# A minibinder interface with tRNA 2-thiouridine synthesizing protein A

The target was tRNA 2-thiouridine synthesizing protein A from Hyphomicrobiales, and the starting binder was a helical miniprotein of 68 residues.

Target sequence: MTTTKLDLTGLKCPLPALKTRKALRSVTAGDFLEVHCTDPLSVIDIPALIQETGDKVEITERSDARIVFLIEKINGAIDNSNAALPRTR

Starting binder sequence: SEEDRRDWAELHRKVKGSPEARRIYAPFIEAYERGDEEKAEEAFYELVKEALKTEAGREAFRRVLALL

This is the structural model for those sequences.
């Protein structure tokens, strides 16, 4: 099991969510992505994103200075909204 | 910052392709399409802040996230 650190401090919505989603595409099921944010909206953006991907997320640090998320990659499927369409690329 | 520009381009494409998101995030689309990157970024952030105040806006934001 591997934990990848993603430093998104200084970035504002929606970039933390976009970059987290992209990083998750390269994370193997059973591995972890540790995301560091400073944007206060991230406490809504990141959990909402992970709800859509079907992975697990918890906040492991939350202070005035930063929020840290620990994401466990559970599966490669995001949701069934795209189930009828082939994915290219 | 070039990776950031690609991320914004992807966001624009996905939001514009979603009828509900296009309506809600129209000021972002307008600023982005006229090439005003700073205004587009500011507009999106403010629209999300406003959207999170209502159920309809929260649902629309979740749909944008699902497109990513």
């Amino acid at each position: 099991m591997t934990t990848t650190k993603l430093d998104l401090t200084g970035l504002k919505c929606p970039l933390p969510a976009l970059k987290t989603r992209k990083a998750l595409r390269s994370v193997t099921a059973g591995d972890f992505l540790e995301v560091h944010c400073t944007d206060p909206l991230s406490v809504i953006d990141i959990p909402a994103l992970i709800q859509e991907t079907g992975d697990k997320v918890e906040i492991t640090e939350r202070s005035d200075a930063r929020i840290v998320f620990l994401i466990e990659k559970i599966n490669g499927a995001i949701d069934n909204s795209n189930a009828a369409l082939p994915r290219t690329r | 910052s070039e990776e950031d520009r690609r991320d914004w381009a992807e966001l624009h494409r996905k939001v514009k392709g979603s009828p509900e998101a296009r309506r809600i995030y129209a000021p972002f689309i307008e600023a982005y399409e006229r090439g005003d990157e700073e205004k587009a970024e500011e507009a999106f952030y403010e629209l999300v802040k406003e959207a999170l105040k209502t159920e309809a806006g929260r649902e629309a934001f979740r749909r944008v996230l699902a497109l990513l």

The target's site had a largely nonpolar center, comprising loop residues C13 and P14 and helical residues including L15, L18, L41, I44 and A48. Basic K19, R21 and K22 lay along one helix, and acidic D39, D45 and E52 in or beside another. The binder met this surface with helices 1, 3 and 4.

All structures and outcomes described here were computed, not measured. Each mutant was compared with its parent, the best design up to that point.

## Helix 1 and the basic face

The first replacement, D7→A, removed a binder aspartate that formed salt bridges with target K19 and K22. Predicted engagement of the target waned, and the parent was kept. The alanine rested against target L18, but both bridges were gone, as was the one from binder E10 to target K22. A small nonpolar contact probably could not make up for these charge pairs.

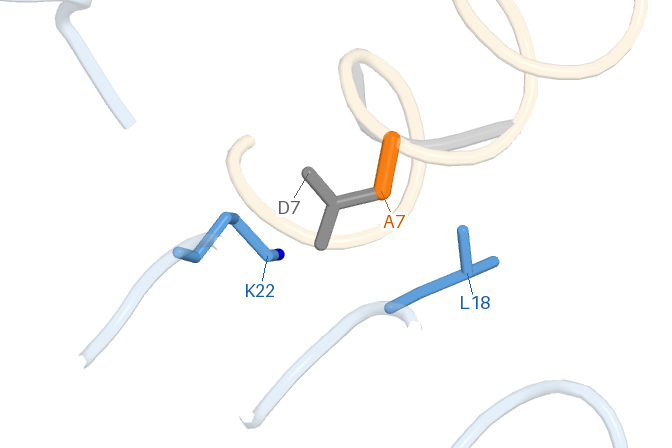
D7→A beside target L18 and K22 (blue), with the old side chain in gray, the new one in orange and the old binder laid onto the new pose. The close-ups each come from a single predicted structure, whose polar contacts are dashed; some don't hold up in repeat predictions, and the text doesn't count them.

H12→F placed a phenyl ring at a binder position with no steady target contact. It was computed to be about neutral for binding, and histidine was retained. Phenylalanine found no lasting partner either, suggesting that this position contributed little to recognition.

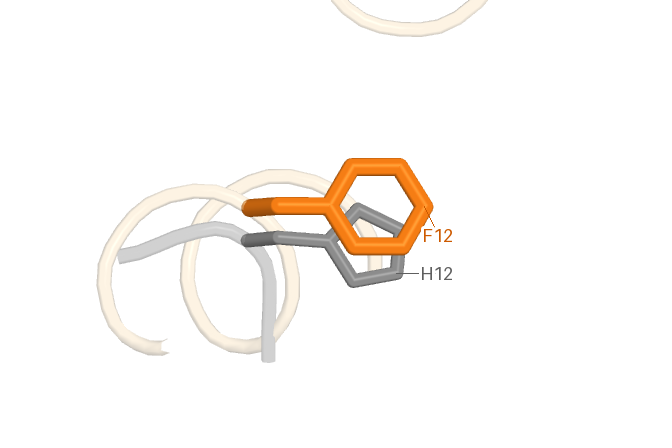
H12→F, with no target residue near enough to be drawn.

## The nonpolar center and its surroundings

In helix 4, L65→I exchanged a leucine lying against target A48 for its isomer. According to the model, this likely enhanced binding, and the mutant became the parent. I65 reached both A48 and L49 of the target, and binder F61 gained contact with target I44. Binder K14 no longer sat near the like-charged target R25, although a backbone hydrogen bond between binder L68 and target R21 was lost. Branching closer to the backbone may have fitted this target helix better.

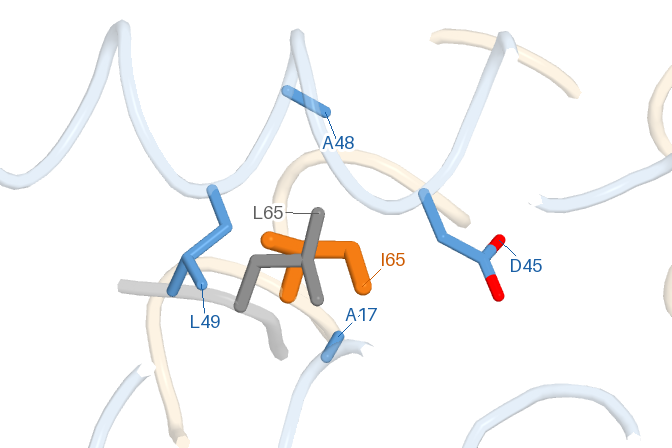
L65→I among target A17, D45, A48 and L49.

V48→T, in helix 3, substituted a hydroxyl for one methyl group of a valine that touched target C13 and L41. The modelled effect on binding was detrimental. Threonine kept only the C13 contact. Helix 4 gained contacts with target A48 and R21, but binder F61 left target I44 and binder L68 left target A17. Since valine and threonine are similar in shape, the likely cost was a polar group in nonpolar surroundings.

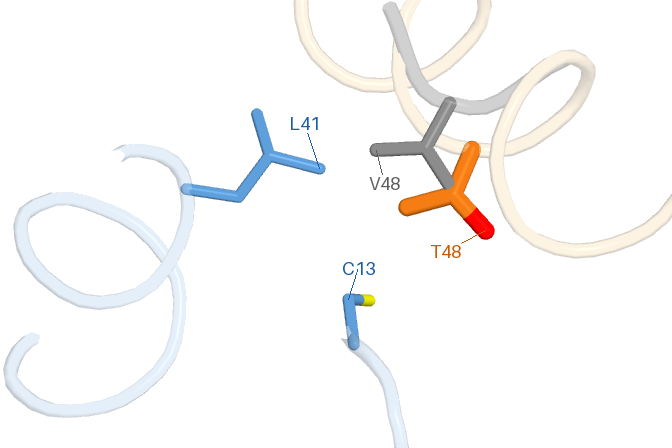
V48→T next to target C13 and L41.

The next replacement, S18→L, altered a binder loop serine that had no stable contact with the target. Relative to the parent, predicted affinity was lowered. Leucine also lacked a partner, and the only change, a restored backbone hydrogen bond between binder L68 and target R21, did not explain the result.

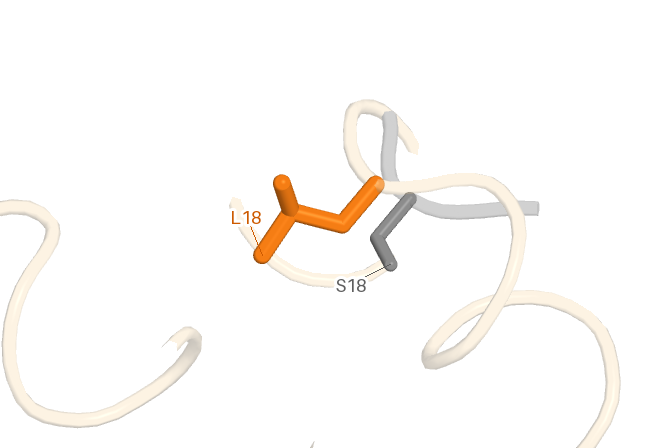
S18→L in a binder loop, with no target residue within drawing distance.

E10→A removed a helix 1 glutamate that paired with target K22. Engagement of the target weakened in the prediction, so E10 stayed. Alanine made no steady contact, and binder E3 took up a salt bridge with K22 instead. That substitute pairing was apparently worth less than the original.

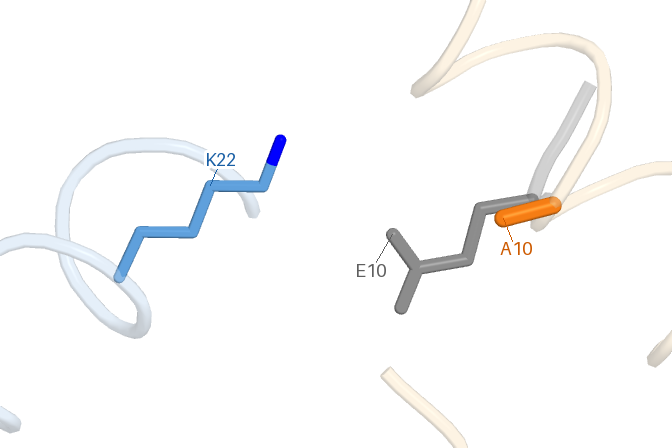
E10→A opposite target K22.

## Helix 3 against the target's D39 to D45 segment

L52→Y introduced a large aromatic side chain where a binder leucine met target I44. It was predicted to be strongly unfavorable for binding. Tyrosine kept that contact and added a hydrogen bond to target D45, but binder F61 lost target C13 and I44, and binder I65 lost target A48. The ring probably disturbed the seating of helix 4, at a cost that one hydrogen bond could not repay.

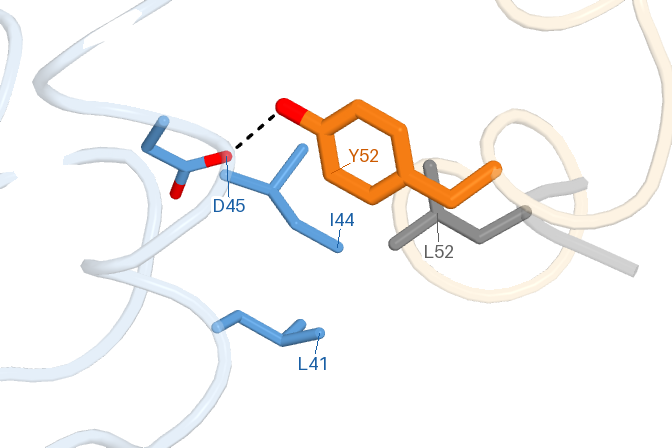
L52→Y with target L41, I44 and D45.

Y45→F deleted the hydroxyl of a binder tyrosine that lay against target K12, C13, D39 and L41 and was hydrogen-bonded to D39. The model indicated that binding was likely much diminished. Phenylalanine retained only K12 and L41. Because the two residues differ by a single oxygen, the hydroxyl appeared both to supply a valuable bond and to hold the ring in position.

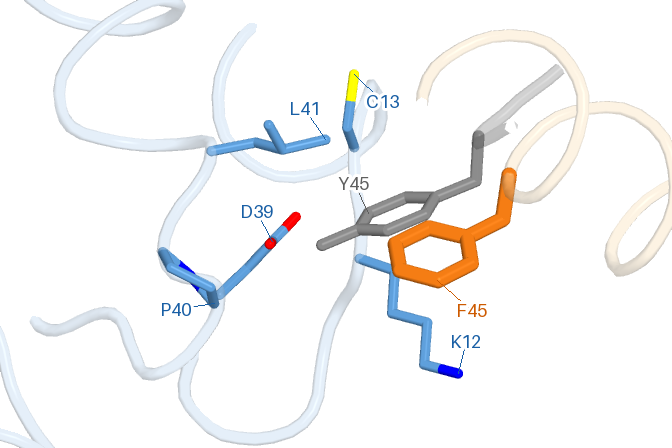
Y45→F surrounded by target K12, C13, D39, P40 and L41.

L52→M exchanged the binder leucine on target I44 for a longer, unbranched side chain. The computed effect on binding was detrimental, though less so than with tyrosine. Methionine still touched I44, and binder L68 regained its backbone hydrogen bond to target R21, so the contacts offered no clear cause. Ordering a more flexible side chain may have carried a penalty.

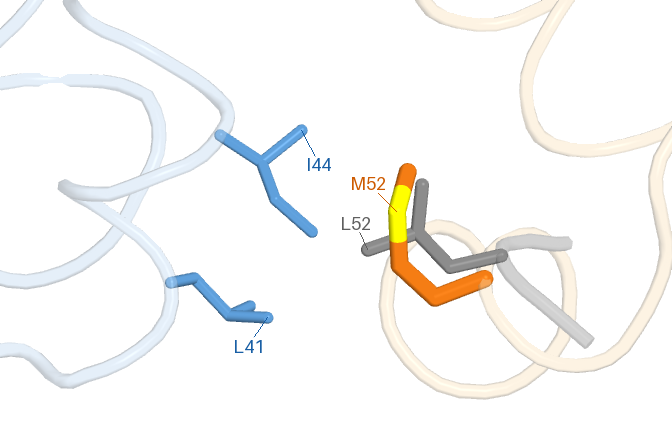
L52→M beside target L41 and I44.

## Contacts around the target's K12 to K22 segment

D4→N neutralized a binder aspartate that touched target L15 and formed a salt bridge with target K19. Relative to the parent, expected affinity was raised, and N4 was carried forward with I65. Asparagine kept the L15 contact and met K19 through a hydrogen bond. A neutral amide may have been easier to accommodate beside a leucine, particularly as binder D7 already offered K19 a countercharge.

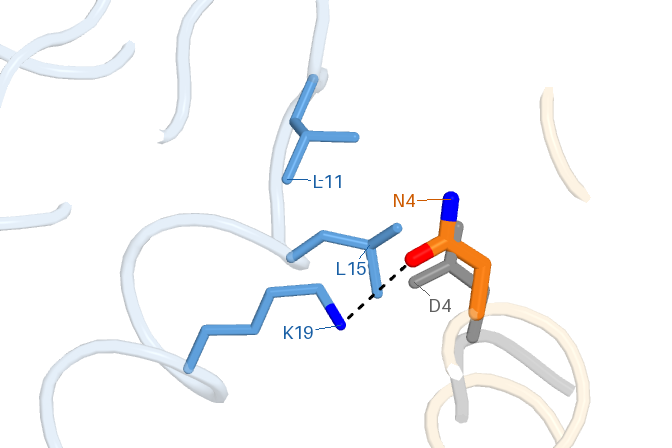
D4→N near target L11, L15 and K19.

Y45→K put a flexible, positive side chain in place of the binder ring that spanned target K12, C13, D39 and L41. Modelled engagement of the target fell sharply. Although lysine could in principle have paired with D39, it made no steady contact. Together with the phenylalanine mutant, this suggested that the site needed a ring and a hydroxyl in combination.

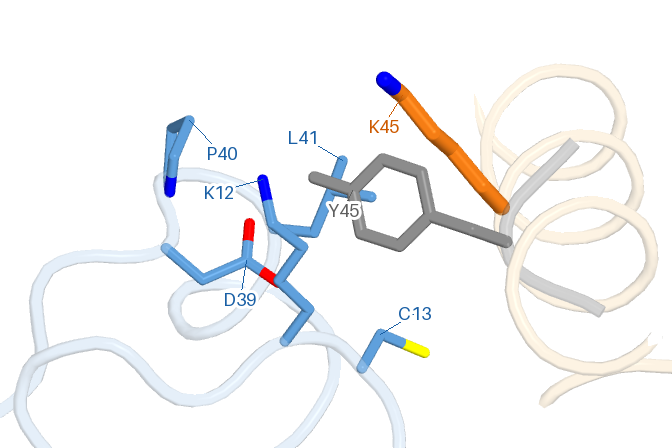
Y45→K with target K12, C13, D39, P40 and L41.

D7→N converted an acid to an amide at the binder position that, in this parent, touched target L18 and bridged to K19 and K22. It was computed to be highly unfavorable for binding. The model gave no reliable placement, so new contacts could not be read. Both D7 mutants pointed to a need for negative charge here, although charge alone did not explain why asparagine fared worse than alanine had.

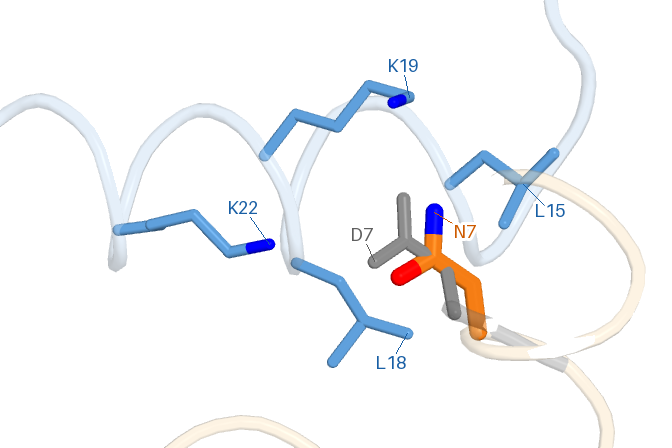
D7→N facing target L15, L18, K19 and K22.

L11→V shortened a binder leucine that rested on target P14. The prediction was that binding likely improved, and V11 joined N4 and I65 in the parent. Valine still touched P14, while binder F44 gained target C13 and binder I65 gained a backbone hydrogen bond to target R21. Binder L68 shifted from target A17 to P14. The smaller side chain may have let its neighbors settle more closely around the target loop.

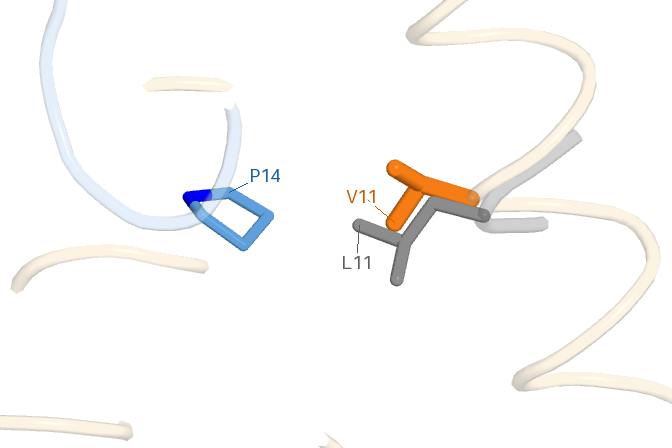
L11→V against target P14.

## Helix 4 and neighboring contacts

L52→Y was tested again in the parent carrying N4 and V11, where the binder leucine still met target I44. Its predicted effect on binding was severely detrimental. Tyrosine again touched I44 and bonded to target D45, while binder F61 lost I44 and binder I65 lost target A48. The recurrence of these losses supported the inference that the ring interfered with helix 4.

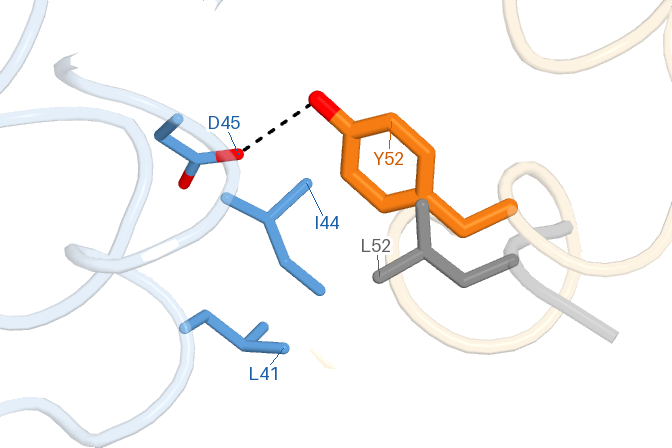
L52→Y alongside target L41, I44 and D45.

I65→T placed a smaller, polar residue where the binder isoleucine contacted target A48 and L49 and made a backbone hydrogen bond to target R21. Computed affinity dropped far below that of the parent. Threonine only grazed target R21 and D45. It shares isoleucine's branching near the backbone, so that feature seemed useful only when combined with enough nonpolar bulk.

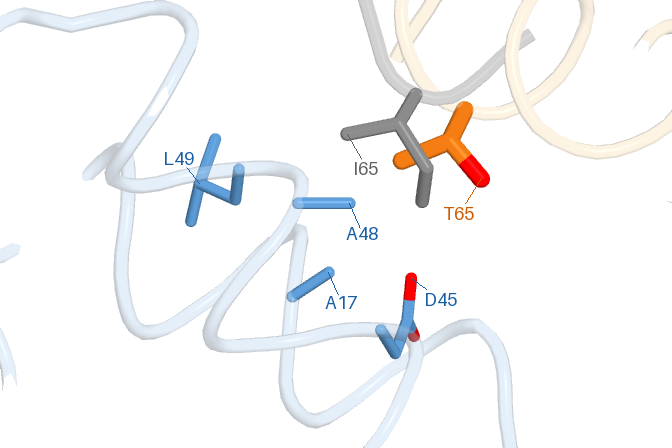
I65→T among target A17, D45, A48 and L49.

D7→A was also repeated, removing the binder aspartate that lay on target L18 and paired with K19 and K22. Predicted engagement of the target again waned. Alanine made only marginal contact with target L15, L18 and K19, consistent with the two salt bridges still mattering in this parent.

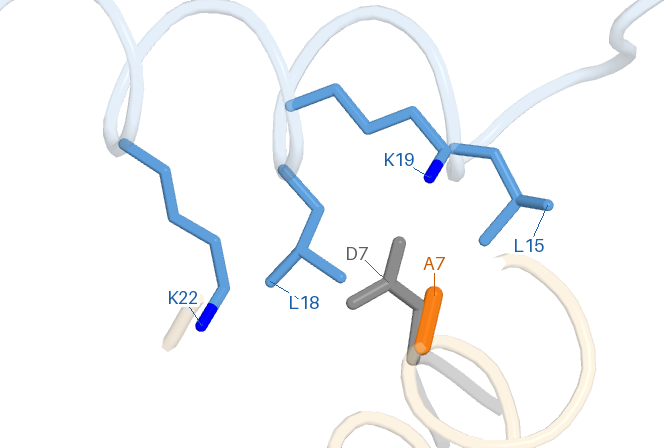
D7→A with target L15, L18, K19 and K22.

L68→Y enlarged the binder's C-terminal leucine, which leaned on target P14. In the model it was markedly unfavorable for binding. Tyrosine held no steady contact, binder V11 lost P14, and binder F61 moved from target I44 to P14. Target R21 gained a salt bridge with binder E10 but also came near the like-charged binder K14. The ring probably did not fit the space that leucine had occupied, unsettling the packing around the proline.

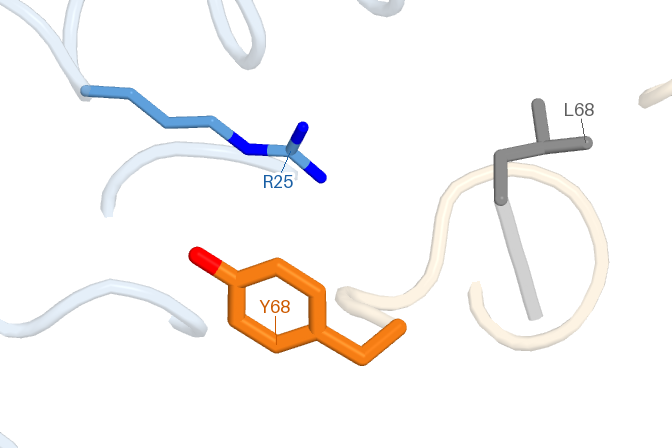
L68→Y near target R25, with the old binder laid onto the new pose.

A66→W introduced a bulky indole where a helix 4 alanine sat against target E52. The model suggested that binding was likely diminished, and alanine was kept. Tryptophan merely brushed target R21, L49 and E52. Binder F61 and R62 gained contacts with target D45 and E52, respectively, but binder F44, F61 and I65 lost their respective contacts with target C13, I44 and A48. The added bulk may have levered the binder away from the nonpolar center.

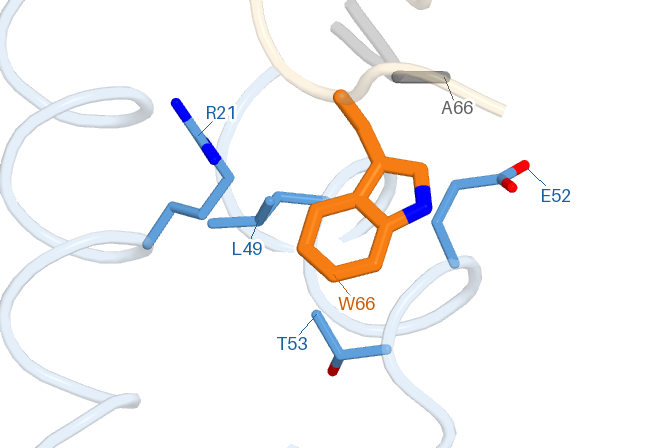
A66→W beside target R21, L49, E52 and T53.

## The interface as a whole

The best design combined D4→N, L11→V and L65→I. It was predicted to bind far better than the starting design, and its interface was modelled with confidence.

Final binder sequence: SEENRRDWAEVHRKVKGSPEARRIYAPFIEAYERGDEEKAEEAFYELVKEALKTEAGREAFRRVIALL

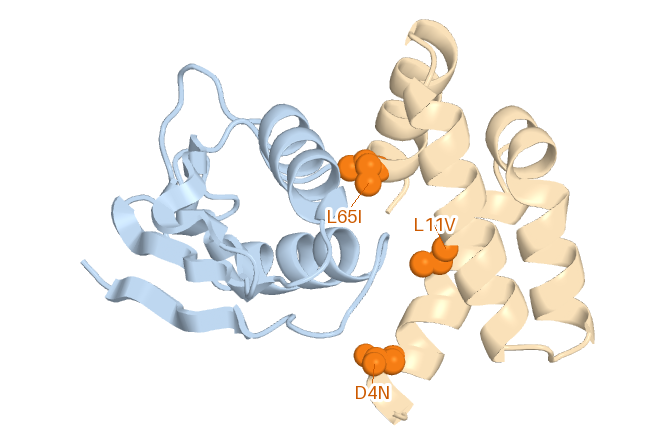
The final complex, with the target in pale blue, the binder in pale orange and the side chains that differ from the start as orange spheres.

The predictions favored closely fitted nonpolar side chains at the center: binder V11 and L68 on target P14, binder V48 on target C13 and L41, binder L52 on target I44, and binder I65 on target A48 and L49. Binder W8, F44 and F61 added aromatic packing, although none was tested by replacement. Among the binder's polar contacts, the preferred residues were tyrosine at 45, bonded to target D39, acids at 7 and 10, facing the target's K19 and K22 patch, and a neutral amide at 4.

The predictions argued against removing the charge of binder D7 or E10, taking the hydroxyl or ring from Y45, placing polar threonine at 48 or 65, and using methionine at 52 or leucine at 18. Large aromatics at binder positions 52, 66 and 68 were also disfavored, each being accompanied by a loss of nonpolar packing elsewhere in the interface.